The target is an ArsR family transcriptional regulator from Archaeoglobaceae: MREVIRMFVRDLDLIRFIEGNNGICISDVARRLKMPYSTAYVKVHRLEKAGLLDFEYVSGKKTIKLTETAIELIQALEMIEREKKELKH

The starting design is a 90-residue minibinder: DEEEEEETEEERLRRITRVLLRILQSLVPLLRAARRVGARASRRAIRRLKRRLLRIARRIMRRAGIKADDDEIIEIVREIFEVVIDRIDN

Predicted structure:
């Protein structure tokens, strides 16, 4: 459990980037986020193993998309933030 | 000669990820209930929310077959609050 929480926190920026750019490949992730390909490969595969990303082949290219679980996690965080703000004065 | 333990670990991680989702989703109605009774953000209100979430998390993890003692569940709730209370504003 704690390892999944830490992975989600550590890679949240990558998850948010993919949310806005569904259908890109790992090399695009590496190029656009200015990280080594090996780093992007490790991060993307780690997230896929945890069920936050899926791979899809489109025209022979291995593309990346968020899973329903990842989308729902982001939505839950947004709802929590909205409710949290309603409690502040 | 070895079995593919990696598929079992991947299935475990995916199940744990869904359990995290259910725990986070349960926090939404807790926050709404606090707002309905006029609770304000305070250390006492946060402590009360943590206690309620701890009971829910224990039940969800137990039903999902995730073994954790009380100290681990306390740390899980603490880490969740750090992520959702402290980091979303960043």
């Amino acid at each position: 459990m704690r390892e999944v929480i830490r992975m989600f926190v550590r890679d949240l920026d990558l998850i948010r980037f993919i949310e806005g750019n569904n259908g890109i490949c790992i090399s695009d992730v590496a190029r656009r986020l200015k990280m080594p390909y090996s780093t992007a490969y490790v991060k993307v595969h780690r997230l896929e193993k945890a069920g936050l990303l899926d791979f899809e082949y489109v025209s022979g290219k291995k593309t990346i998309k968020l899973t329903e679980t990842a989308i729902e996690l982001i939505q839950a965080l947004e709802m929590i933030e909205r409710e949290k703000k309603e409690l502040k004065h | 000669d070895e079995e593919e333990e990696e598929e079992t670990e991947e299935e475990r991680l995916r199940r744990i990820t869904r359990v995290l989702l259910r725990i986070l989703q349960s926090l939404v109605p807790l926050l709404r209930a606090a707002r309905r009774v006029g609770a304000r953000a305070s250390r006492r209100a946060i402590r009360r929310l943590k206690r309620r979430l701890l009971r829910i998390a224990r039940r969800i993890m137990r039903r999902a077959g995730i073994k954790a003692d009380d100290d681990e569940i306390i740390e899980i709730v603490r880490e969740i609050f750090e992520v959702v209370i402290d980091r979303i504003d960043n």

The site includes the target's N-terminal stretch (Met1 to Val9), a helix end and loop (Glu48 to Leu52), and its C-terminal helix (Thr69 to Leu87). The binder meets these mainly with helices 1 and 3. All structures and binding effects here come from computation, and none has been measured.

If I introduce L27Q+A41V, does binding go down? Yes, predicted binding drops sharply, and the starting design stays. Binder Leu27, in helix 1, rests against target Ile80, while Ala41, in a binder loop, grazes target Leu87. The new complex cannot be modelled reliably, so its contacts are unknown. A polar glutamine plausibly suits the isoleucine poorly, though the swaps are not separated.

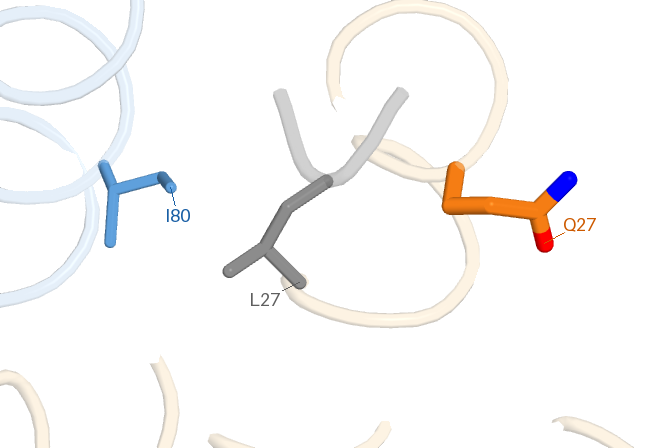
L27Q beside target Ile80, with the old side chain gray, the new one orange and the target residue blue. Only one of the repeated predictions is pictured each time, with dashes for its possible hydrogen bonds; some don't hold up in repeat predictions, and the text doesn't count them.

Is I16Q+L20F a help, a hindrance, or neither? A predicted help, and this becomes the best design so far. In binder helix 1, Gln16 gives up isoleucine's contact with target Val4 but stays against Met1 and hydrogen-bonds to its backbone. Binder Leu20 meets only target Ile5, whereas Phe20 also reaches Phe8 and Leu73. The ring appears to fill a hydrophobic space, although either swap could supply the gain.

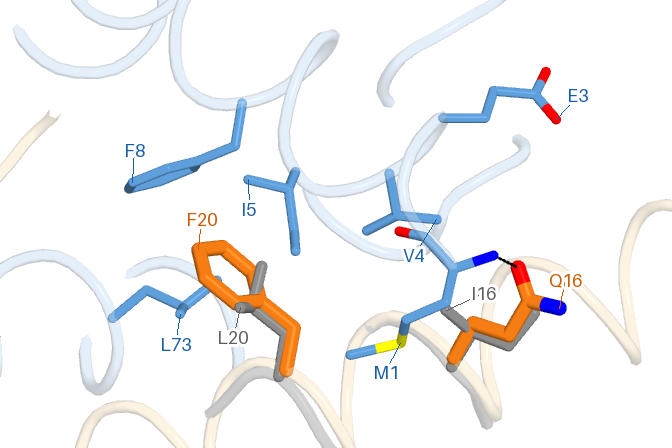
L20F and I16Q with target Met1, Val4, Ile5, Phe8 and Leu73.

Does V19F+D89S weaken or strengthen the grip? It weakens the modelled grip greatly and is dropped. Binder Phe19 lies against target Met1, as valine does, and loop residue 89 trades a faint contact with target Lys88 for one with Glu81. Binder Thr17 and Leu24 lose target Val4 and Ala76, respectively. The bulky ring may shift helix 1, but the contacts do not explain so large a loss.

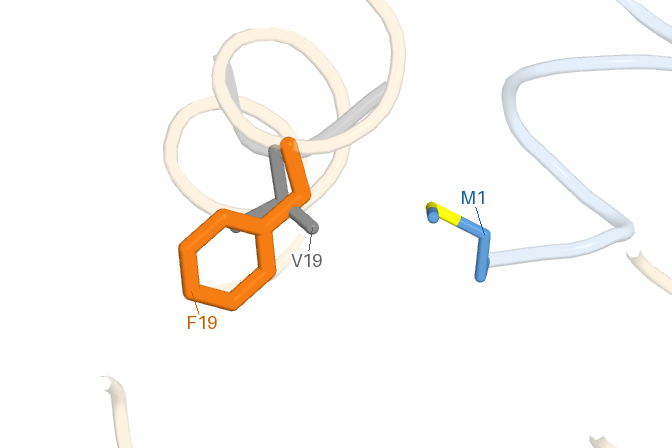
V19F beside target Met1.

With R12L+V83Y+V84F, does binding fall? No, it is predicted to rise, and all three swaps join the best design so far. In binder helix 3, Tyr83 keeps target Val9 and adds Ile5. Binder Phe84 exchanges target Ile80 for Phe8, Val9 and Leu77, preserving a backbone hydrogen bond to target Lys84. Binder residue 12 goes from brushing target Glu3 to having no stable partner. Broader hydrophobic coverage by the rings is a likely explanation, though no swap is isolated.

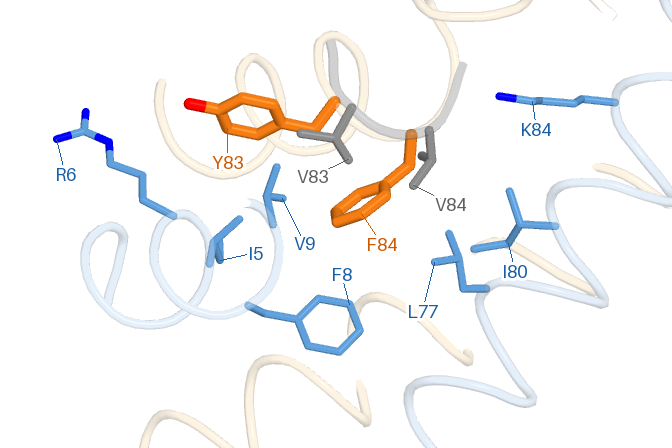
V84F and V83Y with target Ile5, Phe8, Val9, Leu77, Ile80 and Lys84.

What is the verdict on L13A+I76V+I88P: help or hindrance? Neither, by prediction, so the swaps are not kept. Binder Ala13 only skims target Val4, Lys49 and Ala50, which leucine covers. Binder Val76 retains target Met1 but loses Arg2, and the new loop proline loses target Lys84. These contacts seem dispensable here.

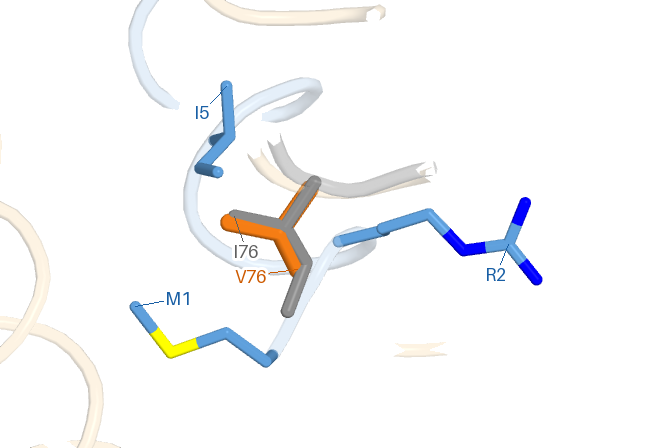
I76V with target Met1, Arg2 and Ile5.

Is the grip tighter or looser with V19A+L27I+V28E? The computed grip is essentially unchanged, and the best design so far stands. In binder helix 1, Ala19 largely withdraws from target Met1, while Ile27 preserves the hydrophobic contact with target Ile80. Binder Glu28 keeps target Met79 and adds Glu83, where repulsion between like charges may offset the extra packing.

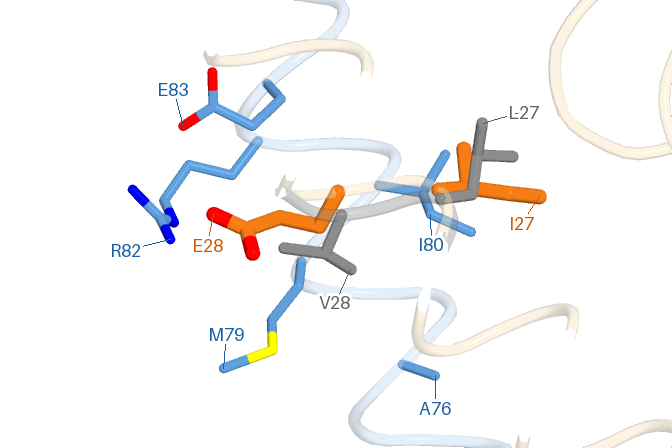
V28E and L27I with target Met79, Ile80 and Glu83.

If I make L31M+N90Q, do I lose binding? No, predicted binding holds steady, and neither swap is retained. Binder Met31 keeps leucine's contacts with target Ile80 and Glu83 and extends to Lys84 and Leu87, yet the flexible chain's longer reach brings no evident benefit. Binder residue 90 has no lasting target contact in either form.

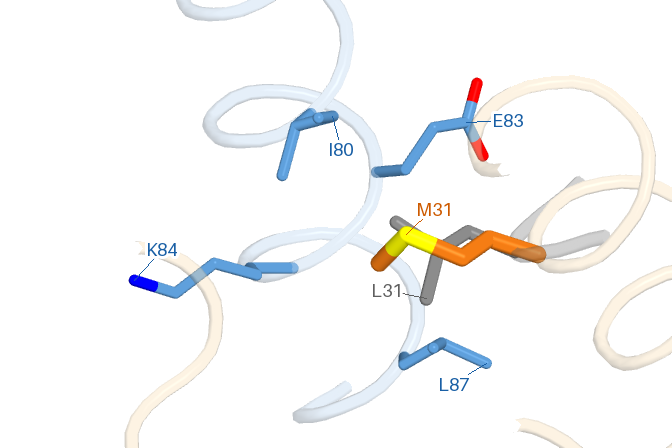
L31M with target Ile80, Glu83, Lys84 and Leu87.

Does L13Q+I85K help or hinder? It hinders predicted binding and is discarded. In binder helix 1, Gln13 makes only glancing contacts where leucine sits firmly on target Val4, Lys49 and Ala50. In helix 3, Lys85 loses isoleucine's contact with target Lys84, and binder Arg14 also loses a hydrogen bond to the target Lys49 backbone. Since alanine is tolerated at 13, the cost may come from a polar group there or from placing one lysine near another.

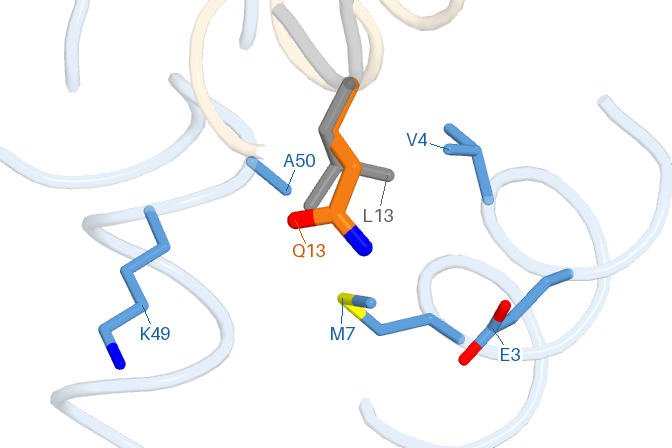
L13Q with target Glu3, Val4, Met7, Lys49 and Ala50.

Would R40Y+A41V strengthen or weaken the grip? Neither, in the model, so both loop swaps are left behind. Binder residue 40 just brushes target Leu87 and His89 either way, while Val41 sits more fully against target Leu87 than alanine does. Tolerance of valine here points toward L27Q as the trouble in the earlier pairing.

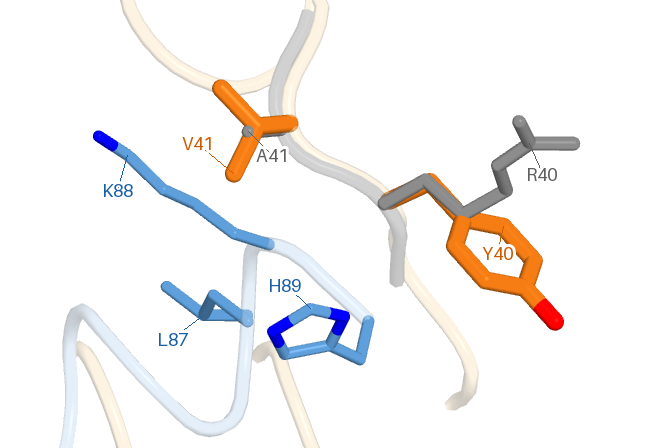
A41V and R40Y with target Leu87, Lys88 and His89.

If I try T17V+L24A, does binding go down? Yes, it is predicted to drop, and the swaps are rejected. In binder helix 1, Val17 still meets target Val4 and Leu52 but lacks the hydroxyl that bonds threonine to the target Ala50 backbone. Binder Ala24 hardly reaches target Ala76 and Ile80, against which leucine nestles. Either the missing bond or the hydrophobic gap could be responsible.

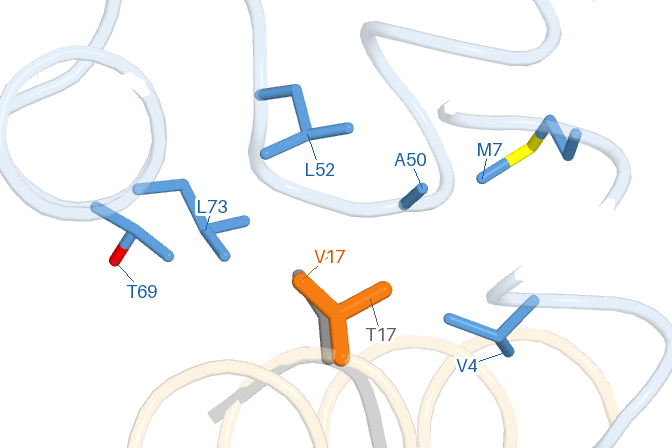
T17V with target Val4, Ala50 and Leu52.

Should I count E10Q+E72S as a help or a hindrance? Neither, as computed, and the best design so far is unchanged. Binder Gln10 stays against target Lys49 while removing a negative charge near target Glu48. Binder Ser72, in helix 3, gives up a salt bridge to target Arg2. The two effects may cancel, or both may be small.

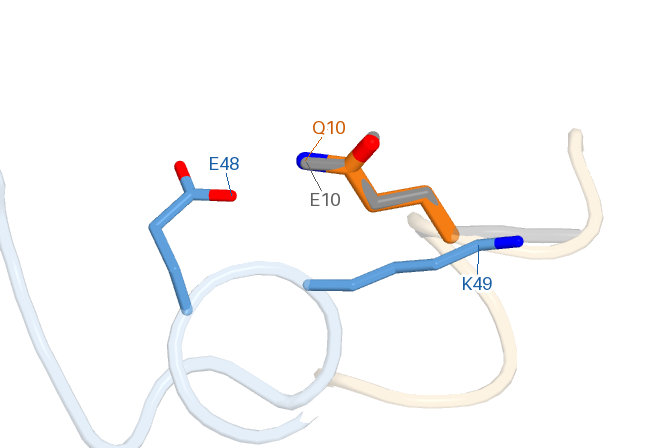
E10Q with target Glu48 and Lys49.

Does L24T+Y83W tighten or loosen the grip? It loosens the predicted grip and is not carried forward. Binder Thr24 touches target Leu73 in place of Ala76 and Ile80. Binder Trp83 keeps target Val9 but loses Ile5, despite its larger ring. A short, polar residue at 24 probably covers the hydrophobic surface poorly, though tryptophan may share the blame.

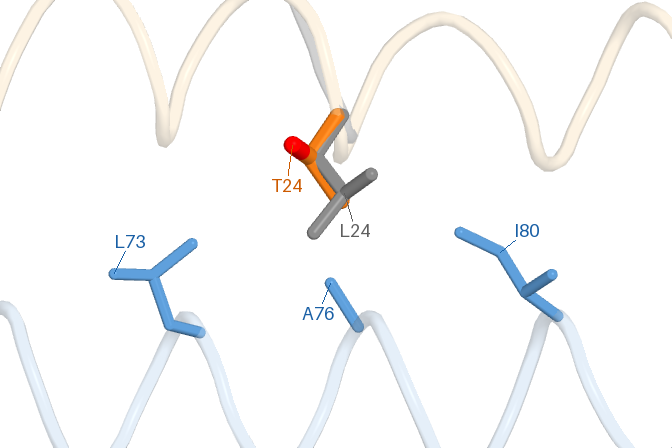
L24T with target Leu73, Ala76 and Ile80.

With L12Q+S26A+I85V, does binding decline? No, modelled binding stays level, and the swaps are set aside. Binder positions 12 and 26, in helix 1, have no persistent target partner before or after. The shorter binder Val85 only grazes target Lys84, suggesting that isoleucine's closer contact is not essential.

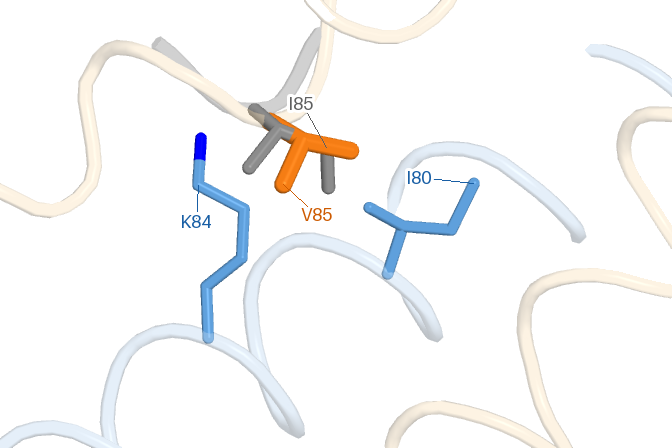
I85V with target Ile80 and Lys84.

How does L24M+E75K+I88V rate: help, hindrance, or neither? Neither, by prediction, so it is not adopted. Binder Met24 trades target Ala76 for Leu73 but holds Ile80, which fits a need for a long hydrophobic chain here. Binder Lys75 replaces a salt bridge to target Arg2 with a pairing of like charges, and loop Val88 loses target Lys84, without apparent net cost.

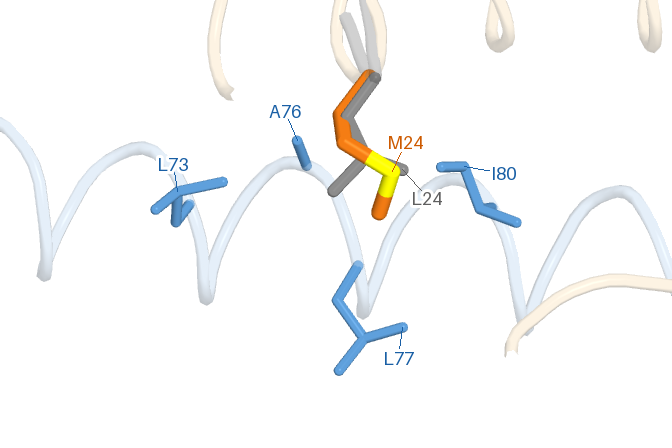
L24M with target Leu73, Ala76, Leu77 and Ile80.

Is the grip weaker or stronger after T17V+L31M? The computed grip is about the same, and the best design so far stays. Binder Val17 again keeps target Val4 and Leu52 without the bond to Ala50. Binder Met31 this time lies on target Glu83 and Lys84, leaving Ile80. Tolerance of valine suggests that L24A is the main cause of the loss with T17V+L24A.

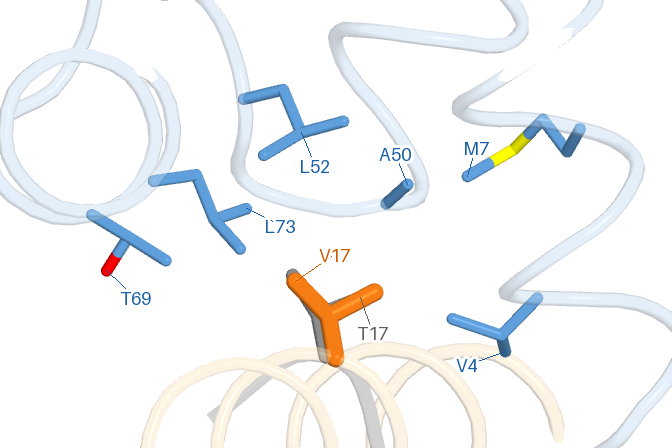
T17V among target Val4, Ala50, Leu52 and Leu73.

If I introduce R14Q+L21I+E79Y, does binding fall? Yes, predicted binding falls, and the swaps are not kept. Binder Gln14 loses arginine's salt bridge and backbone hydrogen bond with target Glu48, though the bond to Lys49 remains. Binder Tyr79 rests on target Ile5 but forfeits salt bridges to Arg2 and Arg6. Binder Ile21 retains target Thr69, Glu72 and Leu73, so the lost charge pairs are the likelier cause.

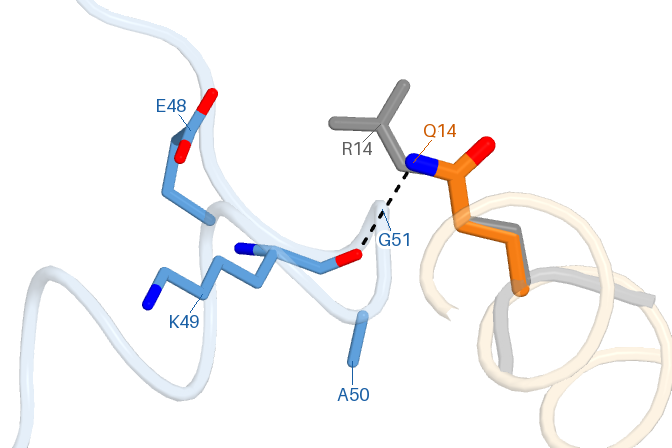
R14Q with target Glu48, Lys49, Ala50 and Gly51.

The best design overall carries R12L+I16Q+L20F+V83Y+V84F and is predicted to bind far better than the start: DEEEEEETEEELLRRQTRVFLRILQSLVPLLRAARRVGARASRRAIRRLKRRLLRIARRIMRRAGIKADDDEIIEIVREIFEYFIDRIDN

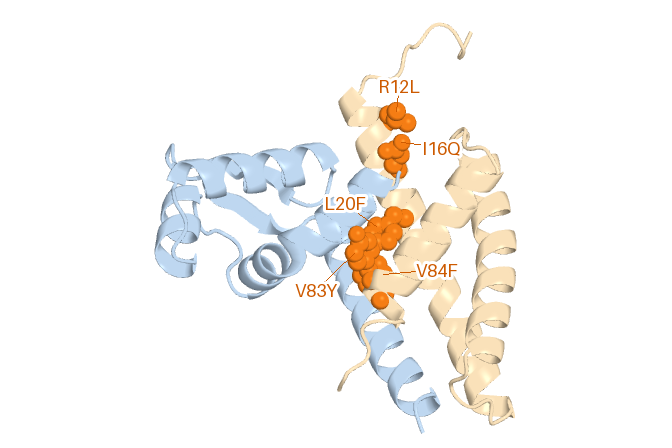
The whole final complex, with the target pale blue, the binder pale orange and side chains that differ from the start as orange spheres.

The predictions favor a binder that covers the hydrophobic surface formed by target Ile5, Phe8, Val9, Leu73 and Leu77 with aromatic side chains: Phe20, Tyr83 and Phe84, accompanied by Gln16 bonding to the target Met1 backbone. Their individual shares remain unresolved. Binder positions 24 and 27 appear to need sizeable hydrophobic chains against target Ile80, while binder Arg14 and Glu79 supply charges complementary to target Glu48 and to Arg2 and Arg6.

The changes to avoid, each inferred from combined swaps, are small or polar residues at binder position 24, a polar one at 27, a bulky ring at 19, glutamine at 13 together with lysine at 85, and removal of the charges at both 14 and 79.